Mutating a nanobody against a bacterial DUF5615 domain-containing protein

Target sequence: MEKIKLYIDEDLSDRIAVALRSKGFNVVSAHELDMRGKADKEQLAYATKHGRVLLPRNVKHFVILQREYYEKGMSHNGIVVTDYLPLKELSRRITNFLNVRQRDEIKNSLDWLQNYK

Starting nanobody: QLQLQESGPGLVKPSETLSLTCTVSGGSIISSGYAWGWIRQPPGKGLEWIGHIFFGGFPFYNPSLENRVTISVDTSKNQFSLKLSSVTAADTAVYYCARGPSRITGFHVFHPDYRGQGTLVTVSS

Here is the predicted structure of the unmutated complex.
């Protein structure tokens, strides 16, 4: 039973990663890893290399990347996309997601943070 | 009990737009975790995925059809729709509306768990 390791896109506050780690979750952000300004494809490749689920905001582009990975037989550790949310609601939904999902369940798939209200 | 019902004209002229509506009862199209879509079966052929949309408004279309297809949602009527433009005889098929999980997996873009009875649409002069 493997817990999710989360990688948060640069479009989200790095305060989220700090707050979630204080609750015992394994979370890092693009801000903390000097990955700011990297293309969405590079962000997914980095998350994949390091065994992490990616949480981005650029929903349409990541749906396109999900299709591309499927068509090319490429693997990733999972993507969970979000719209803009206030910090408290974002933190609450990420906490719900991390509590109900395991790494095996999300691999090679794109899910929606709104499913974790 | 969730039910999906297709409605719309059964006969469409070539070059015109095929337009269908799916009415959802016993459930809500704004429910989390689901996508709503259209599939079709041409005579003597297998099922073909046309496209789907989920709550939040991001449609996904079969690449072979994407420049002719529009799927939209009317939350006030608990309905979603299909428009397929510039039809030819090749678009004659039984059309089904369907629901499936919104999560996109590595093997399937859309995997229905409920579908309607289907409606025959014939493209003919």
């Amino acid at each position: 039973m493997e817990k999710i390791k989360l990688y948060i896109d640069e479009d989200l506050s790095d305060r989220i990663a700090v707050a979630l780690r204080s609750k015992g979750f394994n979370v890092v952000s693009a801000h903390e890893l000097d990955m700011r300004g990297k293309a969405d494809k590079e962000q997914l490749a980095y998350a994949t290399k390091h065994g992490r689920v990616l949480l981005p905001r650029n929903v349409k582009h990541f749906v396109i990347l999900q299709r591309e990975y499927y068509e090319k037989g490429m693997s990733h550790n999972g993507i969970v996309v979000t719209d803009y949310l206030p910090l408290k609601e974002l933190s609450r939904r990420i906490t719900n997601f991390l509590n109900v999902r395991q790494r095996d369940e999300i691999k090679n798939s794109l899910d929606w943070l709104q499913n974790y209200k | 009990q969730l039910q999906l019902q297709e409605s719309g004209p059964g006969l469409v002229k070539p070059s015109e737009t095929l337009s269908l509506t799916c009415t959802v009862s016993g459930g809500s199209i704004i429910s989390s975790g689901y996508a709503w879509g259209w599939i079709r079966q041409p005579p003597g052929k297998g099922l073909e995925w046309i496209g789907h949309i989920f709550f939040g408004g991001f449609p996904f279309y079969n690449p072979s059809l994407e420049n002719r297809v529009t799927i939209s949602v009317d939350t006030s009527k608990n309905q979603f729709s299909l428009k397929l433009s510039s039809v030819t005889a090749a678009d004659t098929a039984v059309y089904y509306c369907a629901r499936g999980p919104s999560r996109i997996t590595g093997f399937h873009v859309f995997h229905p768990d409920y579908r309607g009875q289907g409606t025959l649409v014939t493209v003919s002069s």

The site combined a helical face of the target, including Lys60, Val63 and Tyr70, with a strand from Leu110 to Trp112 and the nearby Gln114 and Asn115. Residues are numbered sequentially along each chain, not by an antibody scheme, and every mutation was made in the nanobody. All structures and binding effects were computed, and none was measured. Each design was built from the best so far, called the working design, and compared with it.

The first design combined Ile104→Leu, Gly106→Trp and Phe107→Tyr in CDR3. Ile104 had rested against target Val63, Gln66 and Leu110, pairing backbones with Leu110, while Gly106 grazed target Tyr70 and Phe107 leaned on it. The mutations seemed to hurt predicted binding badly. No reliable pose emerged to show which was responsible.

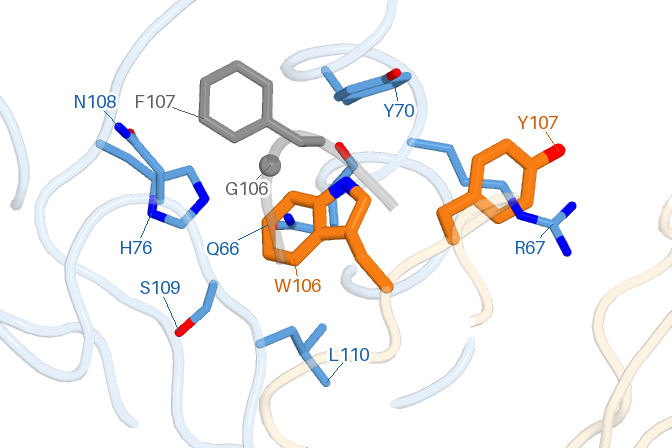
Phe107→Tyr and Gly106→Trp overlaid on the earlier pose near target Tyr70, with old side chains gray, new ones orange and target residues blue. Here and below, any dashes link polar atoms that lie close in one sampled model; the text goes by what most predictions agree on, which may be fewer bonds.

Next came Phe54→Ile, Pro59→Ala and Phe107→Gly. Phe54 had lain against target Trp112 and Phe107 against target Tyr70, while Pro59 had no lasting contact. This design outperformed the working design in prediction and replaced it. Ile54 kept the Trp112 contact, suggesting that a ring was unnecessary there, and Gly107 only brushed target Arg67 and Tyr70. These contacts did not explain the gain.

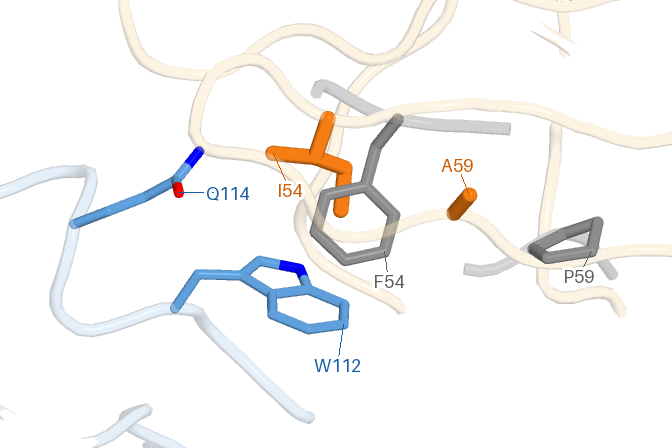
Phe54→Ile and Pro59→Ala, with target Trp112 and Gln114.

Gly33→Ser, Gly106→Arg and Gly107→Asp replaced three glycines. The first had a backbone hydrogen bond to target Asn115, and the others skimmed target Tyr70. The design likely ranked below the working design as a predicted binder. The pose shifted: Arg106 reached target Asp104, Asn108 and Ser109, but Ser33 lost the hydrogen bond and nanobody Phe58 left target Trp112. The losses may have outweighed the gains.

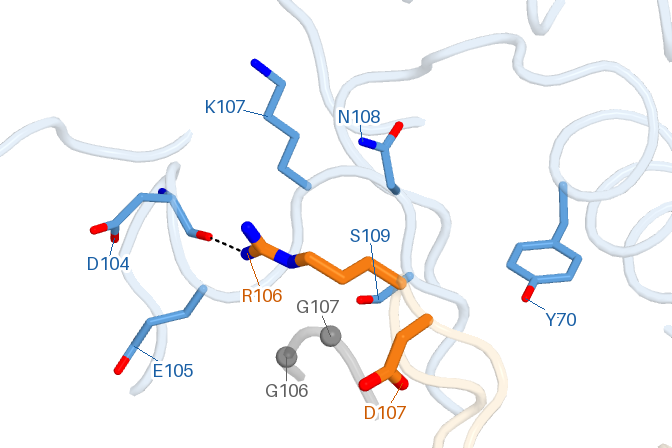
Gly106→Arg and Gly107→Asp near target Tyr70, Asp104 and Asn108, with the old binder overlaid on the new pose.

Phe60→Tyr, Thr105→Asn and Gly107→Ser altered a ring seated against target Val63 and Trp112, plus two residues with only glancing contacts. Predicted binding appeared to suffer greatly, and the nanobody could not be placed with confidence. A hydroxyl might have suited that greasy patch poorly in this pose, but it was not tested alone.

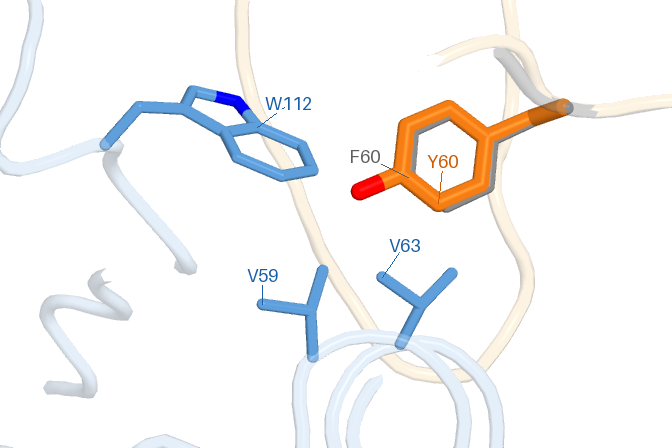
Phe60→Tyr overlaid on the earlier pose, with target Val59, Val63 and Trp112.

Gly56→Ile, Phe58→Ser and Ser102→Ala followed. Gly56 had grazed target Gln114, Phe58 had covered target Val59, Asp83, Trp112 and Gln114, and Ser102 had hydrogen-bonded to target Trp112 and Asn115. As modelled, this binder underperformed the working design. Ile56 and Ser58 held no contacts and Ala102 only faint ones, so losing the broad aromatic surface was one plausible cost.

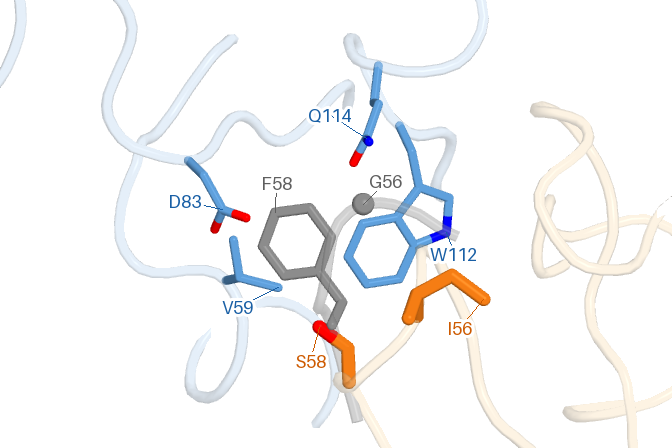
Phe58→Ser and Gly56→Ile, with target Val59, Asp83, Trp112 and Gln114.

Ser32→Glu, Gly33→Thr and Gly56→Tyr changed two CDR1 residues that met target Asn115 and the glycine beside target Gln114. With them, the binder was expected to rank below the working design. Glu32 lay against target Lys117, Tyr56 added little, and Thr33 lost the backbone hydrogen bond. Serine had lost it too, hinting that position 33 had little room for a side chain.

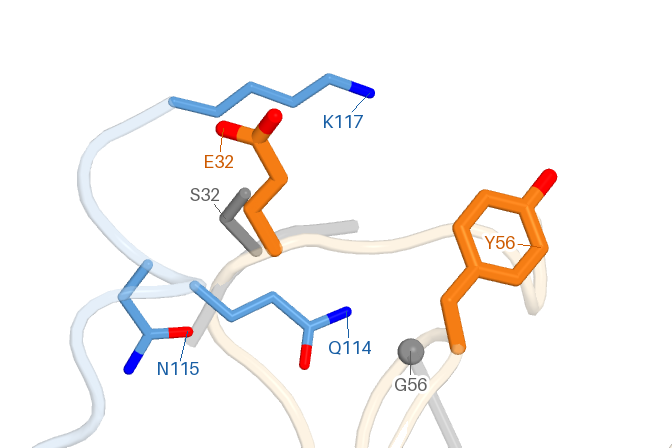
Ser32→Glu and Gly56→Tyr, with target Gln114, Asn115 and Lys117.

Another design carried Ile29→Val, Phe55→Leu, Gly57→Glu and Gly106→Arg. Ile29 and Gly57 had no stable partners, the Phe55 backbone bonded to target Gln114, and Gly106 brushed target Gln66 and Tyr70. The set seemed to help predicted binding greatly, and this became the working design. In a shifted pose, Leu55 made only light contacts, Glu57 formed a salt bridge with target Lys60, and Arg106 lay along target Tyr70 and Asn108 while hydrogen-bonding to the backbone of target Met74. Nanobody Gly33 lost its bond, but Ser32 gained hydrogen bonds to target Asp83 and Trp112, and nanobody Tyr34 met target Gln114. Since Arg106 had also appeared in a losing design, the gain probably depended on the whole arrangement.

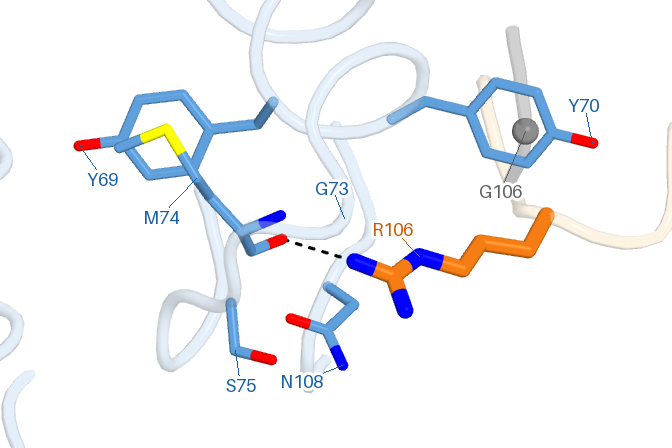
Gly106→Arg, with target Tyr70, Met74 and Asn108.

Ser32→Gln, Leu55→Phe and Ile104→His changed that newly bonded serine, the leucine skimming the target helix, and the isoleucine nestled among target Val63, Leu110 and Trp112. The computed result fell far short of the working design. The nanobody sat elsewhere, with Gln32 and Phe55 against target Arg21 and His104 unengaged. Polar histidine may have been a poor fit for the hydrophobic patch.

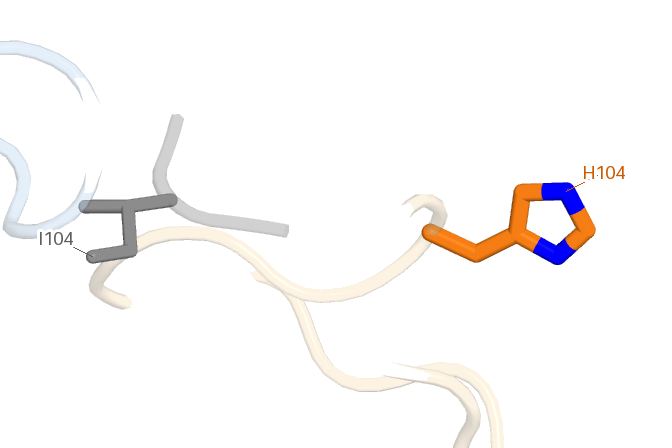
Ile104→His, with the old binder overlaid on the new pose and no target residue near enough to draw.

Phe58→Asp, Ser102→Leu and Arg106→Asn came next. Phe58 had rested on target Lys60, Val63 and Ile64, Ser102 had met target Trp112 and Asn115, and Arg106 had reached target Met74. The predicted binder likely ranked far below the working design, and it had no dependable pose. Placing a charge on hydrophobic helix residues and shortening the arginine were both plausible costs.

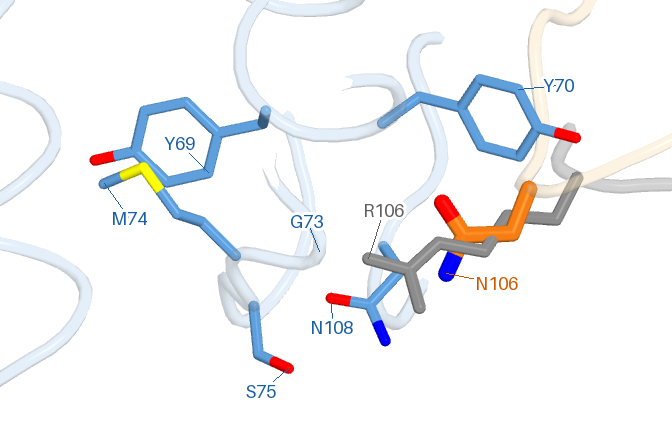
Arg106→Asn, with target Tyr70, Met74 and Asn108.

Glu57→Gly, Phe60→Tyr and Ser102→Ala altered the partners of target Lys60, Arg67 and Trp112, respectively. Together they seemed not to matter for predicted binding and were not kept. The salt bridge vanished, Tyr60 and Ala102 preserved the old contacts, and the nanobody Gly33 backbone bonded to target Gln114. The bridge was apparently dispensable or compensated for. Position 60 now faced an arginine, which perhaps made a hydroxyl acceptable.

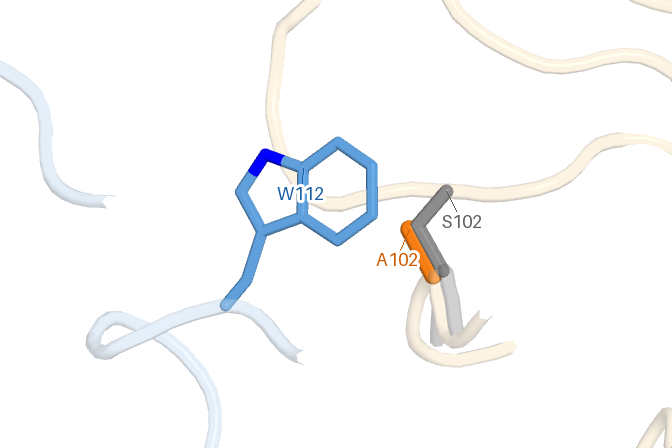
Ser102→Ala beside target Trp112.

Gly33→Leu, Ser102→Lys and Arg103→Lys changed residues clustered around target Asn115, of which Arg103 also formed a salt bridge with target Asp111. This binder was predicted to underperform the working design by a wide margin. Its placement was uncertain, so crowding at positions 33 and 102 remained only a possible explanation.

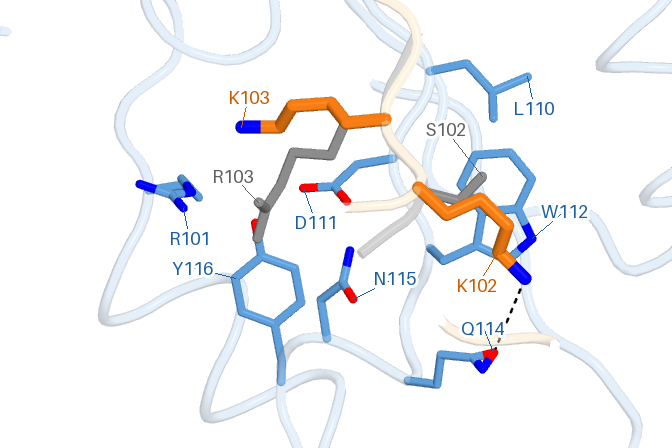
Arg103→Lys and Ser102→Lys, with target Arg101, Asp111, Trp112 and Asn115.

Gly33→Ser, Pro101→Arg and Thr105→Pro replaced residues in slight contact, the first two with target Asn115 and the third with target Ser109. The expected rank was far below the working design, and no pose was trustworthy. Glycine and proline strongly influence backbone shape, so the loops may have been distorted.

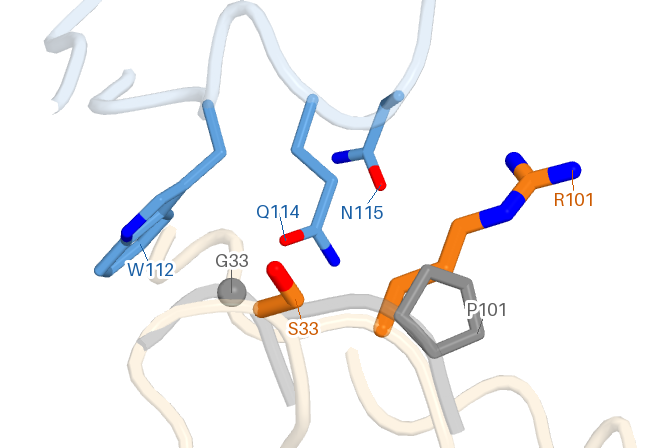
Gly33→Ser and Pro101→Arg overlaid on the earlier pose, with target Trp112, Gln114 and Asn115.

Tyr34→His, Leu55→His and Arg103→Lys altered contacts with target Gln114, the helix and Asp111, respectively. They seemed to weaken predicted binding severely. The pose shifted, with His55 bonding to target Gln114 and Asn115, His34 disengaged, and Lys103 touching Asp111 without a salt bridge. Nanobody Ser32 and Glu57 also lost their polar links. Keeping the charge at 103 was apparently not enough to preserve this network.

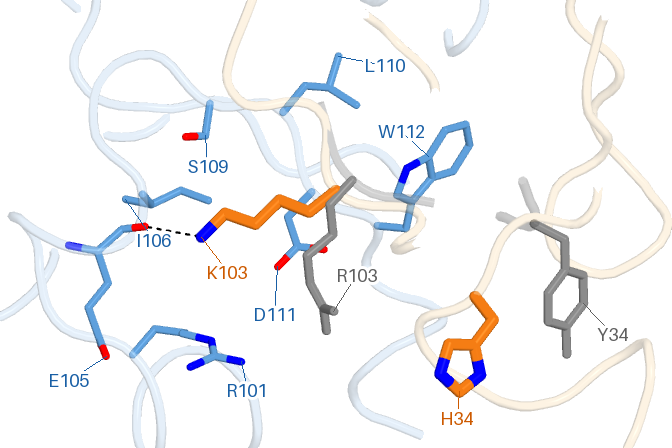
Arg103→Lys and Tyr34→His, with target Glu105, Asp111 and Trp112.

Gly33→Leu, Phe58→Leu and Arg106→Lys replaced the glycine near target Trp112, the ring on the target helix and the arginine along target Tyr70. In prediction, the binder performed far worse than the working design. No convincing pose was found. Bulk at 33 could have been responsible, as could the loss of two flat packing groups.

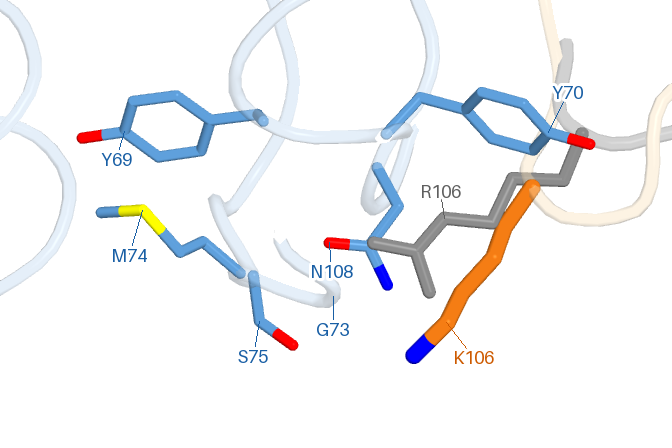
Arg106→Lys, with target Tyr70, Met74 and Asn108.

Ala59→Thr, Ser102→Ala and Gly107→Asp were then combined. Ala59 had grazed target Arg67, Ser102 had met target Trp112 and Asn115, and Gly107 had no steady partner. The predicted binder likely ranked above the working design and took its place. The Thr59 backbone bonded to Arg67, Ala102 kept serine's contacts, and Asp107 stayed free. The nanobody also gained a backbone bond from Gly33 to target Gln114 and lost one from Ile104 to target Gln66. That trade had occurred in the neutral Ala102 design too, so the Arg67 bond may have made the difference.

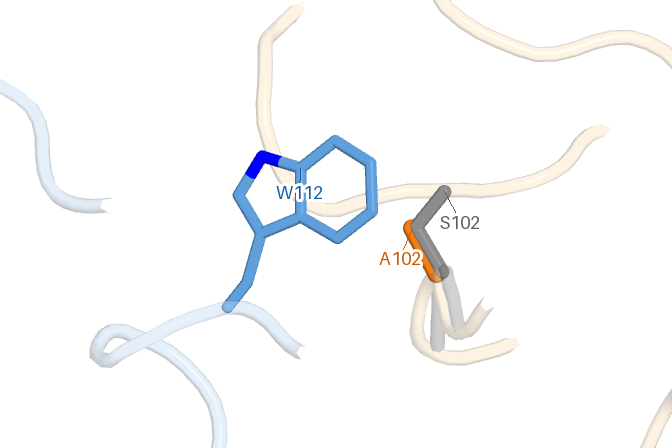
Ser102→Ala, with target Trp112.

Ser32→Leu, Tyr34→Leu and Thr59→Gln changed the serine bonded to target Asp83 and Trp112, the ring on target Gln114, and the partner of target Arg67. They appeared to harm predicted binding greatly. Gln59 kept the backbone bond, but Leu32 only rested against Asp83 and Gln114, and Leu34 lost contact, pointing to CDR1 as the likely source of the loss.

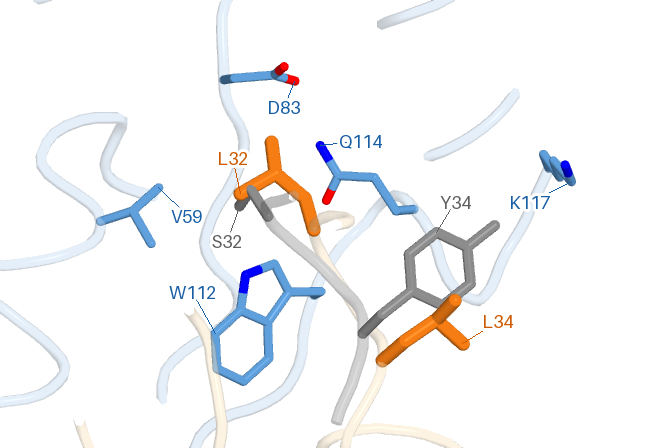
Ser32→Leu and Tyr34→Leu, with target Asp83, Trp112 and Gln114.

Glu57→Gly, Arg106→Gly and Val109→Arg replaced the partners of target Lys60 and Tyr70 and a valine without steady contacts. The modelled binder greatly underperformed the working design. None of the new residues engaged the target. Because Glu57→Gly had been tolerated earlier, losing Arg106 was the likelier cause, although Arg109 could have contributed.

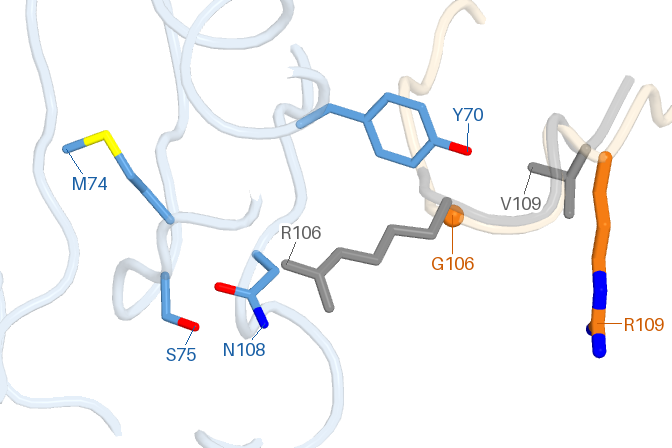
Arg106→Gly and Val109→Arg, with target Tyr70, Met74 and Asn108.

Tyr34→Asn, Pro101→Leu, Ala102→Leu and Ile104→Met altered residues touching target Gln114, Asn115, Trp112 and Leu110, respectively. With these, the binder was expected to rank far below the working design. The three CDR3 replacements kept or extended their contacts, but Asn34 disengaged and nanobody Gly33 lost its bond to Gln114. CDR1 was again a suspect, though strain from the altered CDR3 was also possible.

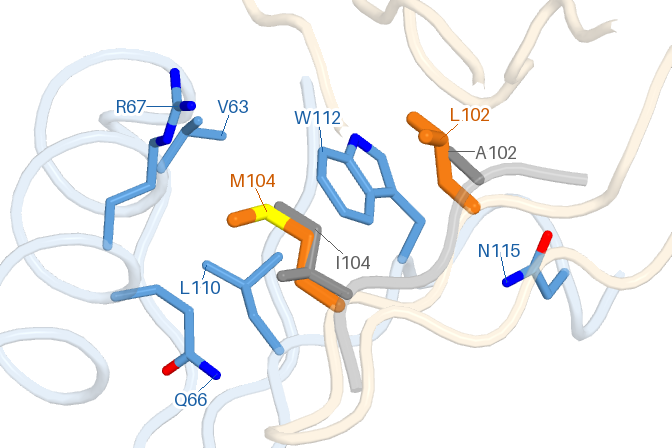
Ile104→Met and Ala102→Leu, with target Val63, Leu110, Trp112 and Asn115.

The best design overall carried Ile29→Val, Phe54→Ile, Phe55→Leu, Gly57→Glu, Pro59→Thr, Ser102→Ala, Gly106→Arg and Phe107→Asp. It was predicted to bind far better than the start, with a confidently modelled interface.

Final nanobody: QLQLQESGPGLVKPSETLSLTCTVSGGSVISSGYAWGWIRQPPGKGLEWIGHIILGEFTFYNPSLENRVTISVDTSKNQFSLKLSSVTAADTAVYYCARGPARITRDHVFHPDYRGQGTLVTVSS

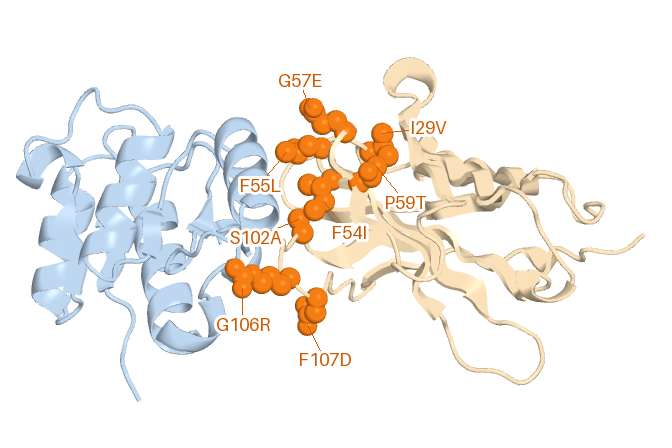
The final complex, with the target pale blue, the nanobody pale orange and side chains that differ from the start as orange spheres.

The predictions favored a hydrophobic center: nanobody Ile104 between the target's helix and strand, pairing backbones with target Leu110, together with Phe58 on target Val63 and Ile64, and Ile54 and a small residue at 102 on target Trp112. Around it they favored specific, mostly polar contacts, namely Ser32 with target Asp83 and Trp112, Tyr34 with target Gln114, the Thr59 backbone with target Arg67, Arg103 with target Asp111, and Arg106 with target Tyr70 and Met74. The Glu57 salt bridge looked less essential. Because mutations always came in groups, these preferences remained inferences, but the predictions argued against any side chain at 33, bulk at 102, losing the rings at 34 and 58, and replacing Ser32, Pro101, Arg103, Ile104 or Arg106 in the nanobody.